Side-chain choices in a nanobody against N-(5'-phosphoribosyl)anthranilate isomerase

The surface this nanobody covers is a patch of helices and neighbouring loops on bacterial N-(5'-phosphoribosyl)anthranilate isomerase, an enzyme of tryptophan biosynthesis. Aromatic rings, prolines and leucines lie among charged and polar side chains there. All structures and binding effects described here come from computation, not from measurement.

The target sequence is: MWVKICGLTNLHDAQTALQAGADALGFLFVGSSPRYLPHHSPHWQEWLTEIRNQRRRRAEPPQLALVMSALEELPTAWYLFDAIQWVVPEGASTGDADALRELTKLPLWIALRLPPTLSVDDALEVMRSWTPYAERFVIDTYHPNQLGGTGVVQDWRRAAQICMHAPKRVVLAGGLTPENVAAAVRTVRPAGVDVSSGVEAQVGRKDPAKVQAFIQRAKMAAEGGFG

The starting nanobody is: QVQLVESGGGLVQAGGSLRLSCAASGFSEYNLSMNWFRRAPGKEREFVAAIFRSGDIKFYTDSVQGRFTISRDHAKNTVSLQMNSLRPEDTAVYYCAADRIKNGKLEEYWGQGTRVTVSA

The two are predicted to dock like this:
Amino acid sequence: MWVKICGLTNLHDAQTALQAGADALGFLFVGSSPRYLPHHSPHWQEWLTEIRNQRRRRAEPPQLALVMSALEELPTAWYLFDAIQWVVPEGASTGDADALRELTKLPLWIALRLPPTLSVDDALEVMRSWTPYAERFVIDTYHPNQLGGTGVVQDWRRAAQICMHAPKRVVLAGGLTPENVAAAVRTVRPAGVDVSSGVEAQVGRKDPAKVQAFIQRAKMAAEGGFG
Amino acid sequence: QVQLVESGGGLVQAGGSLRLSCAASGFSEYNLSMNWFRRAPGKEREFVAAIFRSGDIKFYTDSVQGRFTISRDHAKNTVSLQMNSLRPEDTAVYYCAADRIKNGKLEEYWGQGTRVTVSA
């Protein structure tokens, strides 16, 4: 199971995710985000270079993802990253993704927020329009004020259908925690999982025990699920 | 006030060499990379090389690796790009660039550019 730890704001938390076995580390350049990396770490370029050196000690080094939602958010040091996670605003066209691909030559991970009322067929139609730009998809089906285990189960069953029929590999995001990730992996069977707030001690600060538990439980659930 | 000023462009024959310089002023608090980008006629701007403030960490795009060398002179607050074994496809306007954080916001700075022409 491919696991991404997103919203990393400092060297210590990035090292925690690296050492815990994350397959990708996510860094936010979304200016309105409470996890906006340049606000938390003005010296992020120097310590990100240290992370790039440290990852080489692993047999499978993690990817570094630049997370952004507008062209003006692209830093000049974008070449320090391995991929751009493009967070698509609702109703946005593909033109900005095309510009990013031409400018940076980096692979794009197309991140889509899918409202719970969107049918599987409609979701796949949206994804099809983005497929020429996507190395992979990141889908977020979480709705913060939605109640009940049945609502979560219905969202994951919809996500499972999307993953089954998607034109590219799909990473499940939204509302994931160490307590629910094993069930999410078994139900959805995604190509990967992505977590931010669900492994934090406070906004913008990771809890090392939650990070480790999340990665372990996601990977263990996938090992039992061949076929 | 932050300013980046490029110099050293010109006309050179293929196989020749040029040295570009970028003078930086108004950067009082930076550990940011200093970068070279280029724009060839009819093409988008592309990354060429970068050097961090420490001078120990350097990056190059694949097409210039082994031919171009970026360096930093802390005493003069300048970054240089030594361009050897130049090819006609290296013809471009070369830009110096940097980022900094001001009031929690990312700000980008670009020089005016210096033209490099490599004749066959």
């Amino acid at each position: 199971m491919w696991v991404k730890i997103c919203g990393l704001t400092n060297l210590h938390d990035a090292q925690t995710a690296l050492q815990a076995g994350a397959d990708a580390l996510g860094f936010l350049f979304v200016g309105s985000s409470p996890r906006y990396l340049p606000h938390h770490s003005p010296h992020w370029q120097e310590w990100l270079t240290e992370i790039r050196n440290q990852r080489r000690r692993r047999a499978e080094p993690p990817q570094l993802a630049l997370v952004m939602s507008a062209l003006e958010e692209l830093p000049t040091a974008w070449y320090l990253f391995d991929a751009i996670q493009w967070v698509v605003p609702e109703g946005a066209s593909t033109g900005d993704a095309d510009a990013l691909r031409e400018l940076t030559k980096l692979p794009l991970w197309i991140a889509l927020r899918l409202p719970p009322t969107l049918s599987v067929d409609d979701a796949l139609e949206v994804m099809r329009s983005w497929t020429p730009y996507a190395e992979r998809f990141v889908i977020d089906t979480y709705h913060p004020n939605q109640l009940g285990g049945t609502g979560v189960v219905q969202d994951w069953r919809r996500a499972a259908q999307i993953c089954m029929h998607a034109p590219k590999r799909v990473v499940l995001a939204g509302g994931l925690t160490p307590e629910n990730v094993a069930a999410a992996v078994r139900t959805v069977r995604p190509a990967g999982v992505d977590v931010s707030s669900g492994v934090e001690a406070q906004v913008g600060r990771k809890d090392p025990a939650k990070v480790q538990a999340f990665i372990q439980r996601a990977k263990m659930a996938a090992e039992g699920g061949f076929g | 006030q932050v300013q980046l000023v490029e110099s050293g462009g010109g006309l050179v024959q293929a196989g020749g060499s040029l040295r570009l310089s970028c003078a930086a002023s108004g950067f009082s608090e930076y550990n940011l990379s200093m970068n070279w980008f280029r724009r060839a006629p009819g093409k988008e701007r592309e990354f060429v090389a970068a050097i961090f403030r420490s001078g120990d960490i350097k990056f190059y795009t694949d097409s210039v690796q082994g031919r171009f060398t970026i360096s930093r002179d802390h005493a003069k607050n300048t970054v240089s790009l030594q361009m050897n074994s130049l090819r006609p496809e290296d013809t471009a306007v070369y830009y110096c660039a940097a980022d900094r954080i001001k009031n929690g916001k990312l700000e980008e700075y670009w020089g005016q550019g210096t033209r490099v022409t490599v004749s066959a």

Residues are numbered sequentially along each chain, without an antibody numbering scheme. Each mutant is made from and compared with the working design, the best sequence up to that point. At first this is the starting nanobody, which cannot be placed on the target with confidence.

The N31L mutant, in the binder's first recognition loop, CDR1, is predicted to show weaker binding than the working design. Leucine replaces the polar amide of Asn31 with a hydrocarbon of similar size. Neither version has a reliable position on the target, so contacts cannot explain the result, and Asn31 stays.

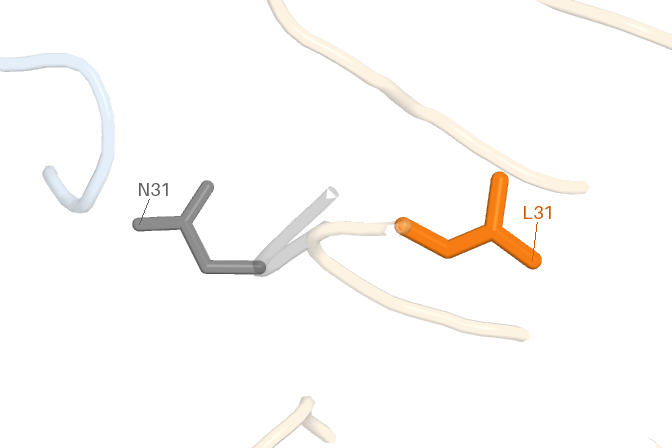
N31L is shown with the old side chain gray and the new one orange; target residues, blue in close-ups, are too distant to be drawn here. Dashes in these pictures mark polar contacts in a single prediction; a bond that most other predictions lack is treated as absent in the text.

Carrying F52N in CDR2, the binder forms a weaker predicted interaction than the working design does. A broad aromatic face gives way to a small amide. Losing nonpolar surface may be the cost, although both complexes are too uncertain to show it. Phe52 is kept.

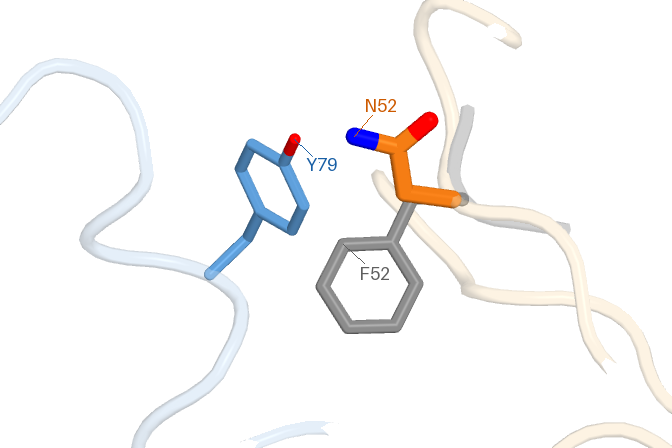
F52N is shown beside target Tyr79.

For S33Y in CDR1, the computed change in binding is a decrease. Tyrosine keeps a hydroxyl but mounts it on a bulky ring. There is no dependable model of either complex from which to read a cause, and the mutation is dropped.

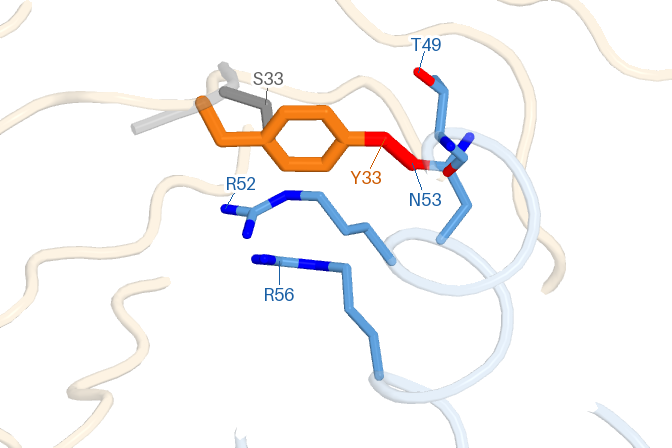
S33Y is shown with target Thr49, Arg52, Asn53 and Arg56.

If F59R is made in CDR2, the binder is expected to bind less well. A flexible, positively charged side chain replaces a hydrophobic ring. The position may prefer nonpolar character, but that is an inference from chemistry alone, since neither binder docks convincingly. Phe59 remains.

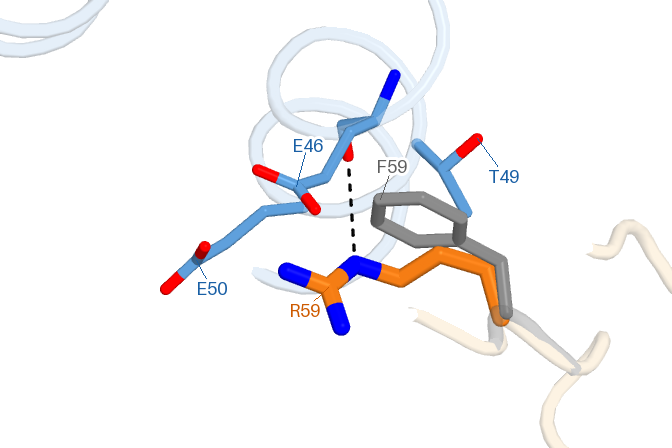
F59R is shown with target Glu46, Thr49 and Glu50.

The G104I mutant, in CDR3, is predicted to bind more weakly than the working design. Glycine allows backbone angles that are difficult for the branched isoleucine, so loop strain is one possible reason. No trustworthy contacts are available to check this, and the mutation is set aside.

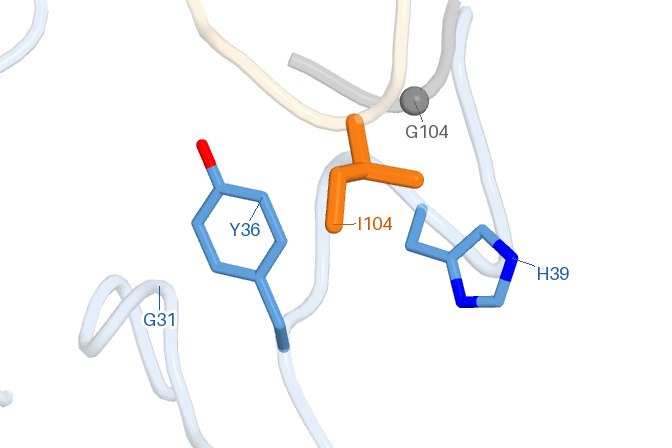
G104I is shown with target Gly31, Tyr36 and His39.

With G104M, the modelled interaction is also weaker than that of the working design, and the placement is still uncertain. Methionine is flexible and unbranched, so branching cannot account for both results. Hydrophobic bulk may suit this position poorly, and the working design is unchanged.

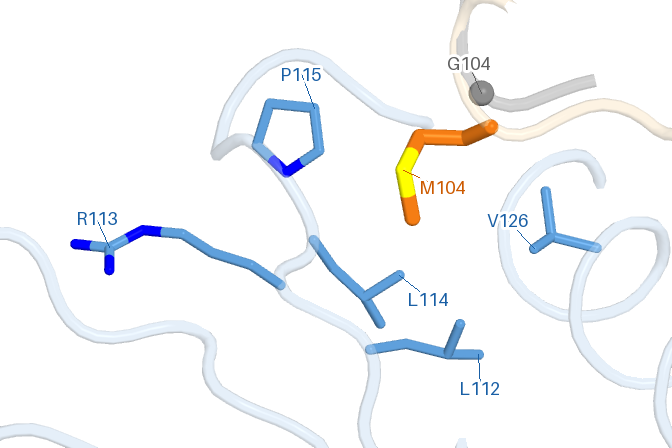
G104M is shown with target Leu112, Arg113, Leu114, Pro115 and Val126.

For F59M in CDR2 together with I101K in CDR3, predicted binding decreases. One mutation removes a ring and the other puts a charge in place of a hydrocarbon. Their effects cannot be separated, there are no reliable contacts to consult, and neither is kept.

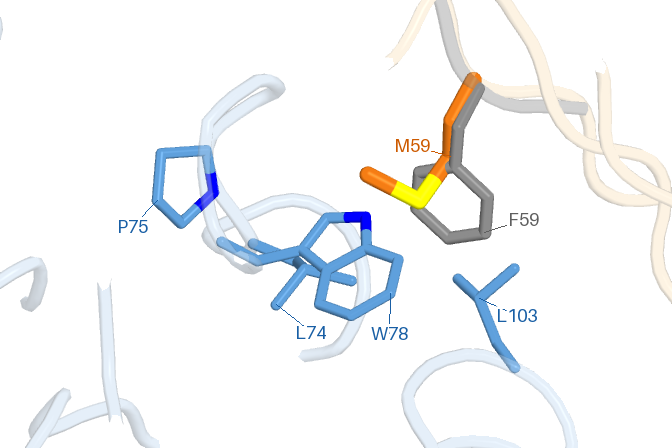
F59M is shown with target Leu74, Pro75, Trp78 and Leu103.

If S33G is made, the binder is predicted to bind the target less well. Serine thus outranks both a much larger and a smaller residue, perhaps because its compact polar side chain is useful. The complex remains unresolved, and Ser33 stays.

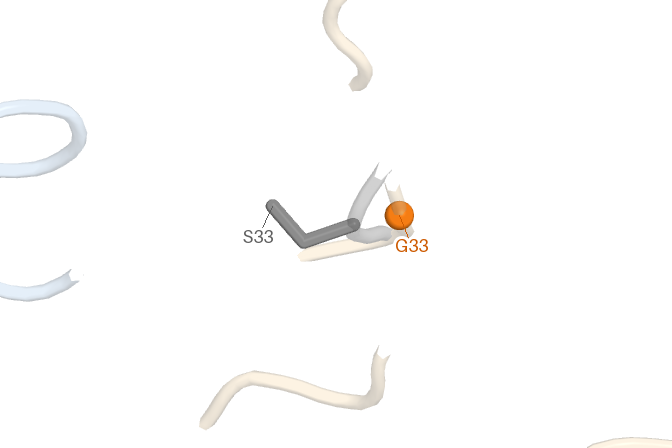
S33G is shown with no target residue near enough to be drawn.

The I101V mutant is expected to show far stronger binding than the working design. The nanobody now takes a well-defined position, with Val101 resting against target Pro38 and Pro42. Valine is one carbon smaller than isoleucine, and it plausibly meets these nonpolar rings without crowding them. The mutant becomes the working design.

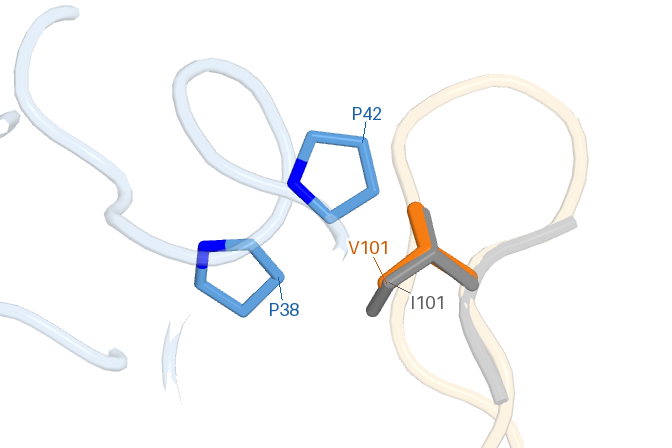
I101V is shown with target Pro38 and Pro42.

Carrying E108Y in CDR3, the binder forms a far weaker predicted interaction than the working design does. Glu108 lies against target Thr76, whereas the tyrosine mutant can no longer be placed reliably. The mutation removes a charge and adds a ring, but the old contact does not explain so large a loss. It is discarded.

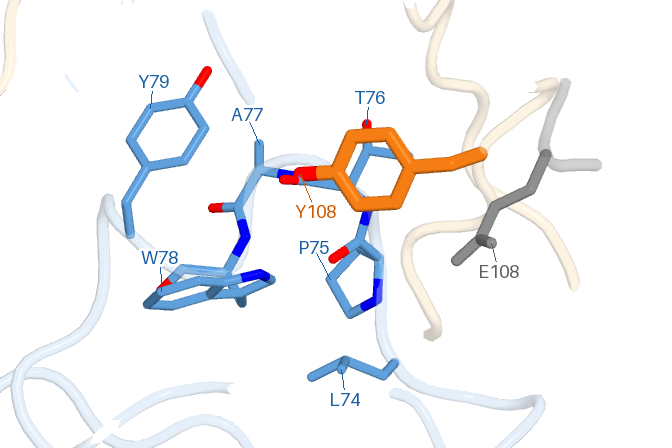
E108Y is shown with the target stretch from Leu74 to Tyr79.

For G104N, the computed change in binding is an increase. Gly104 only grazes target Tyr36, Pro38 and His39, while Asn104 sits against target Gly31 and Tyr36 and hydrogen bonds to the Gly31 backbone. A compact amide may suit this loop better than isoleucine or methionine, though those were tried before I101V.

The interface also shifts elsewhere. Binder Phe52 and Ile57 gain contact with target Glu46, and binder Ser54 hydrogen bonds to it. Binder Val101 leaves target Pro42, while binder Leu106 loses its contact with target Pro38 and its backbone hydrogen bond to target Tyr36. Part of the gain may come from this rearrangement. G104N is carried forward.

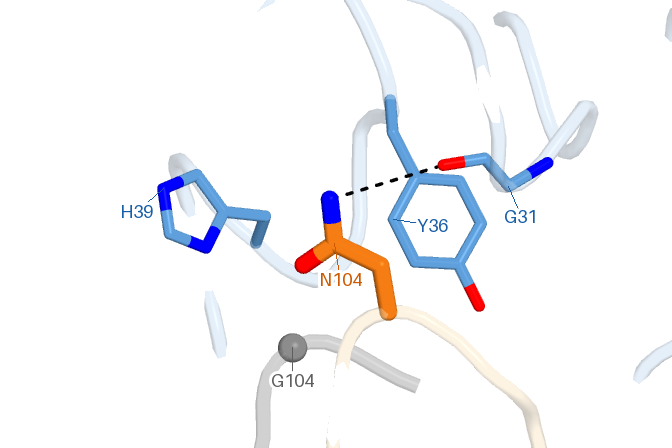
G104N is shown with target Gly31, Tyr36 and His39.

If D99N is made in CDR3, the binder is expected to bind far less well. Asp99 touches target Thr76 and hydrogen bonds to both its side chain and its backbone; with asparagine, no reliable complex emerges. The shape hardly changes, but the charge disappears and an acceptor oxygen becomes a donor group. The threonine probably needs the carboxylate as a partner, and Asp99 stays.

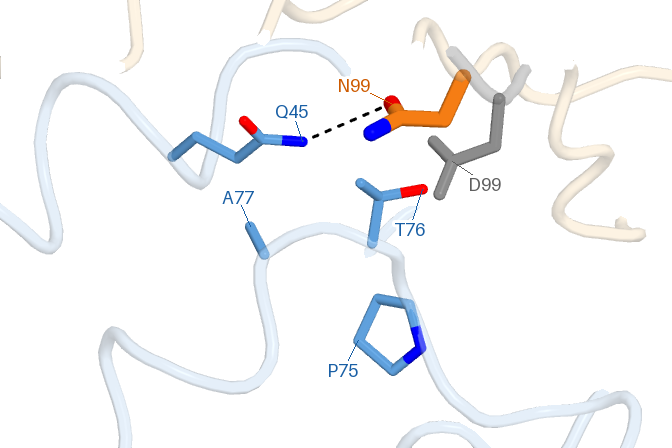
D99N is shown with target Gln45, Pro75, Thr76 and Ala77.

The mutant combining I57E and F59Q in CDR2 is predicted to show far weaker binding than the working design. Ile57 lies against target Glu46 and Thr49, and Phe59 against target Arg52, Tyr79 and Leu80. With both made polar, the binder loses its defined position. The new glutamate may repel Glu46, and glutamine may cover the tyrosine and leucine poorly, but neither can be blamed alone. Both are dropped.

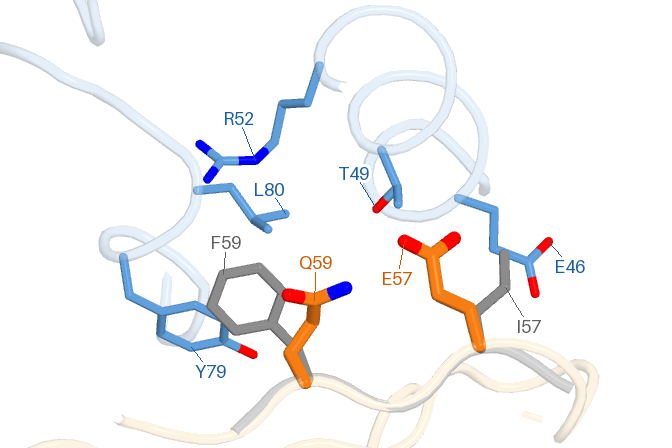
I57E and F59Q are shown with target Glu46, Thr49, Arg52, Tyr79 and Leu80.

Carrying R53S in CDR2 and E108W in CDR3, the binder forms a stronger predicted interaction than the working design does. Arg53 touches target His43, hydrogen bonds to the backbone of target Pro42, and uses its own backbone to bond to target Glu46. Ser53 instead hydrogen bonds to His43. Where Glu108 meets only target Thr76, Trp108 spreads over Leu74, Pro75 and Thr76 and hydrogen bonds to the Leu74 backbone. Meanwhile, hydrogen bonds from binder Ser33 to target Gln45 and from binder Asn104 to the target Gly31 backbone are lost.

Tryptophan's broad ring and NH donor may fit this loop in a way tyrosine does not. However, tyrosine was tried in a different background, and R53S may contribute here, so the gain belongs to the pair. Both mutations are kept.

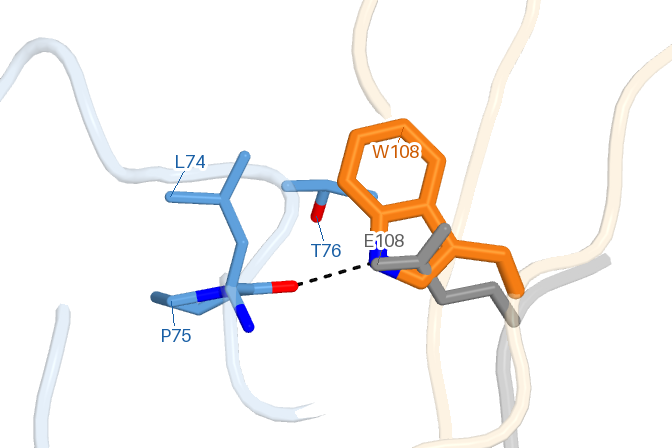
E108W is shown with target Leu74, Pro75 and Thr76.

The best design overall carries R53S, I101V, G104N and E108W. Its interface is modelled with confidence, and it is predicted to bind far better than the start.

Its sequence is: QVQLVESGGGLVQAGGSLRLSCAASGFSEYNLSMNWFRRAPGKEREFVAAIFSSGDIKFYTDSVQGRFTISRDHAKNTVSLQMNSLRPEDTAVYYCAADRVKNNKLEWYWGQGTRVTVSA

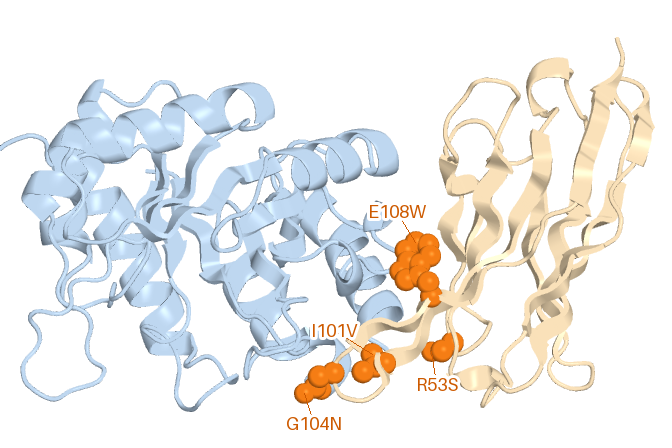
The whole final complex shows the target in pale blue and the binder in pale orange, with the R53S, I101V, G104N and E108W side chains as orange spheres.

The predictions favor a binder that covers the target's aromatic and leucine side chains with nonpolar groups. Binder Phe47, Ala50, Phe52 and Phe59 gather around target Tyr79, the latter two also reaching Leu80, while binder Phe37 meets target Trp78. Small polar residues supply hydrogen bonds: binder Asn35 to target Thr76 and Tyr79, Ser53 to target His43, and Ser54 to target Glu46, against which binder Ile57 also rests.

In CDR3, the predictions favor a carboxylate at position 99 for target Thr76, valine at 101 against target Pro38, and asparagine at 104 beside target Gly31. Binder Leu106 and Trp108 cover the region around target Pro75, with the tryptophan supported only alongside Ser53. The predictions argue against an amide at 99, isoleucine at 101, tyrosine at 108, and making 57 and 59 polar together. With less structural support, they also disfavor hydrophobic bulk at 104, removing the rings at 52 or 59, and the replacements tried for binder Asn31 and Ser33.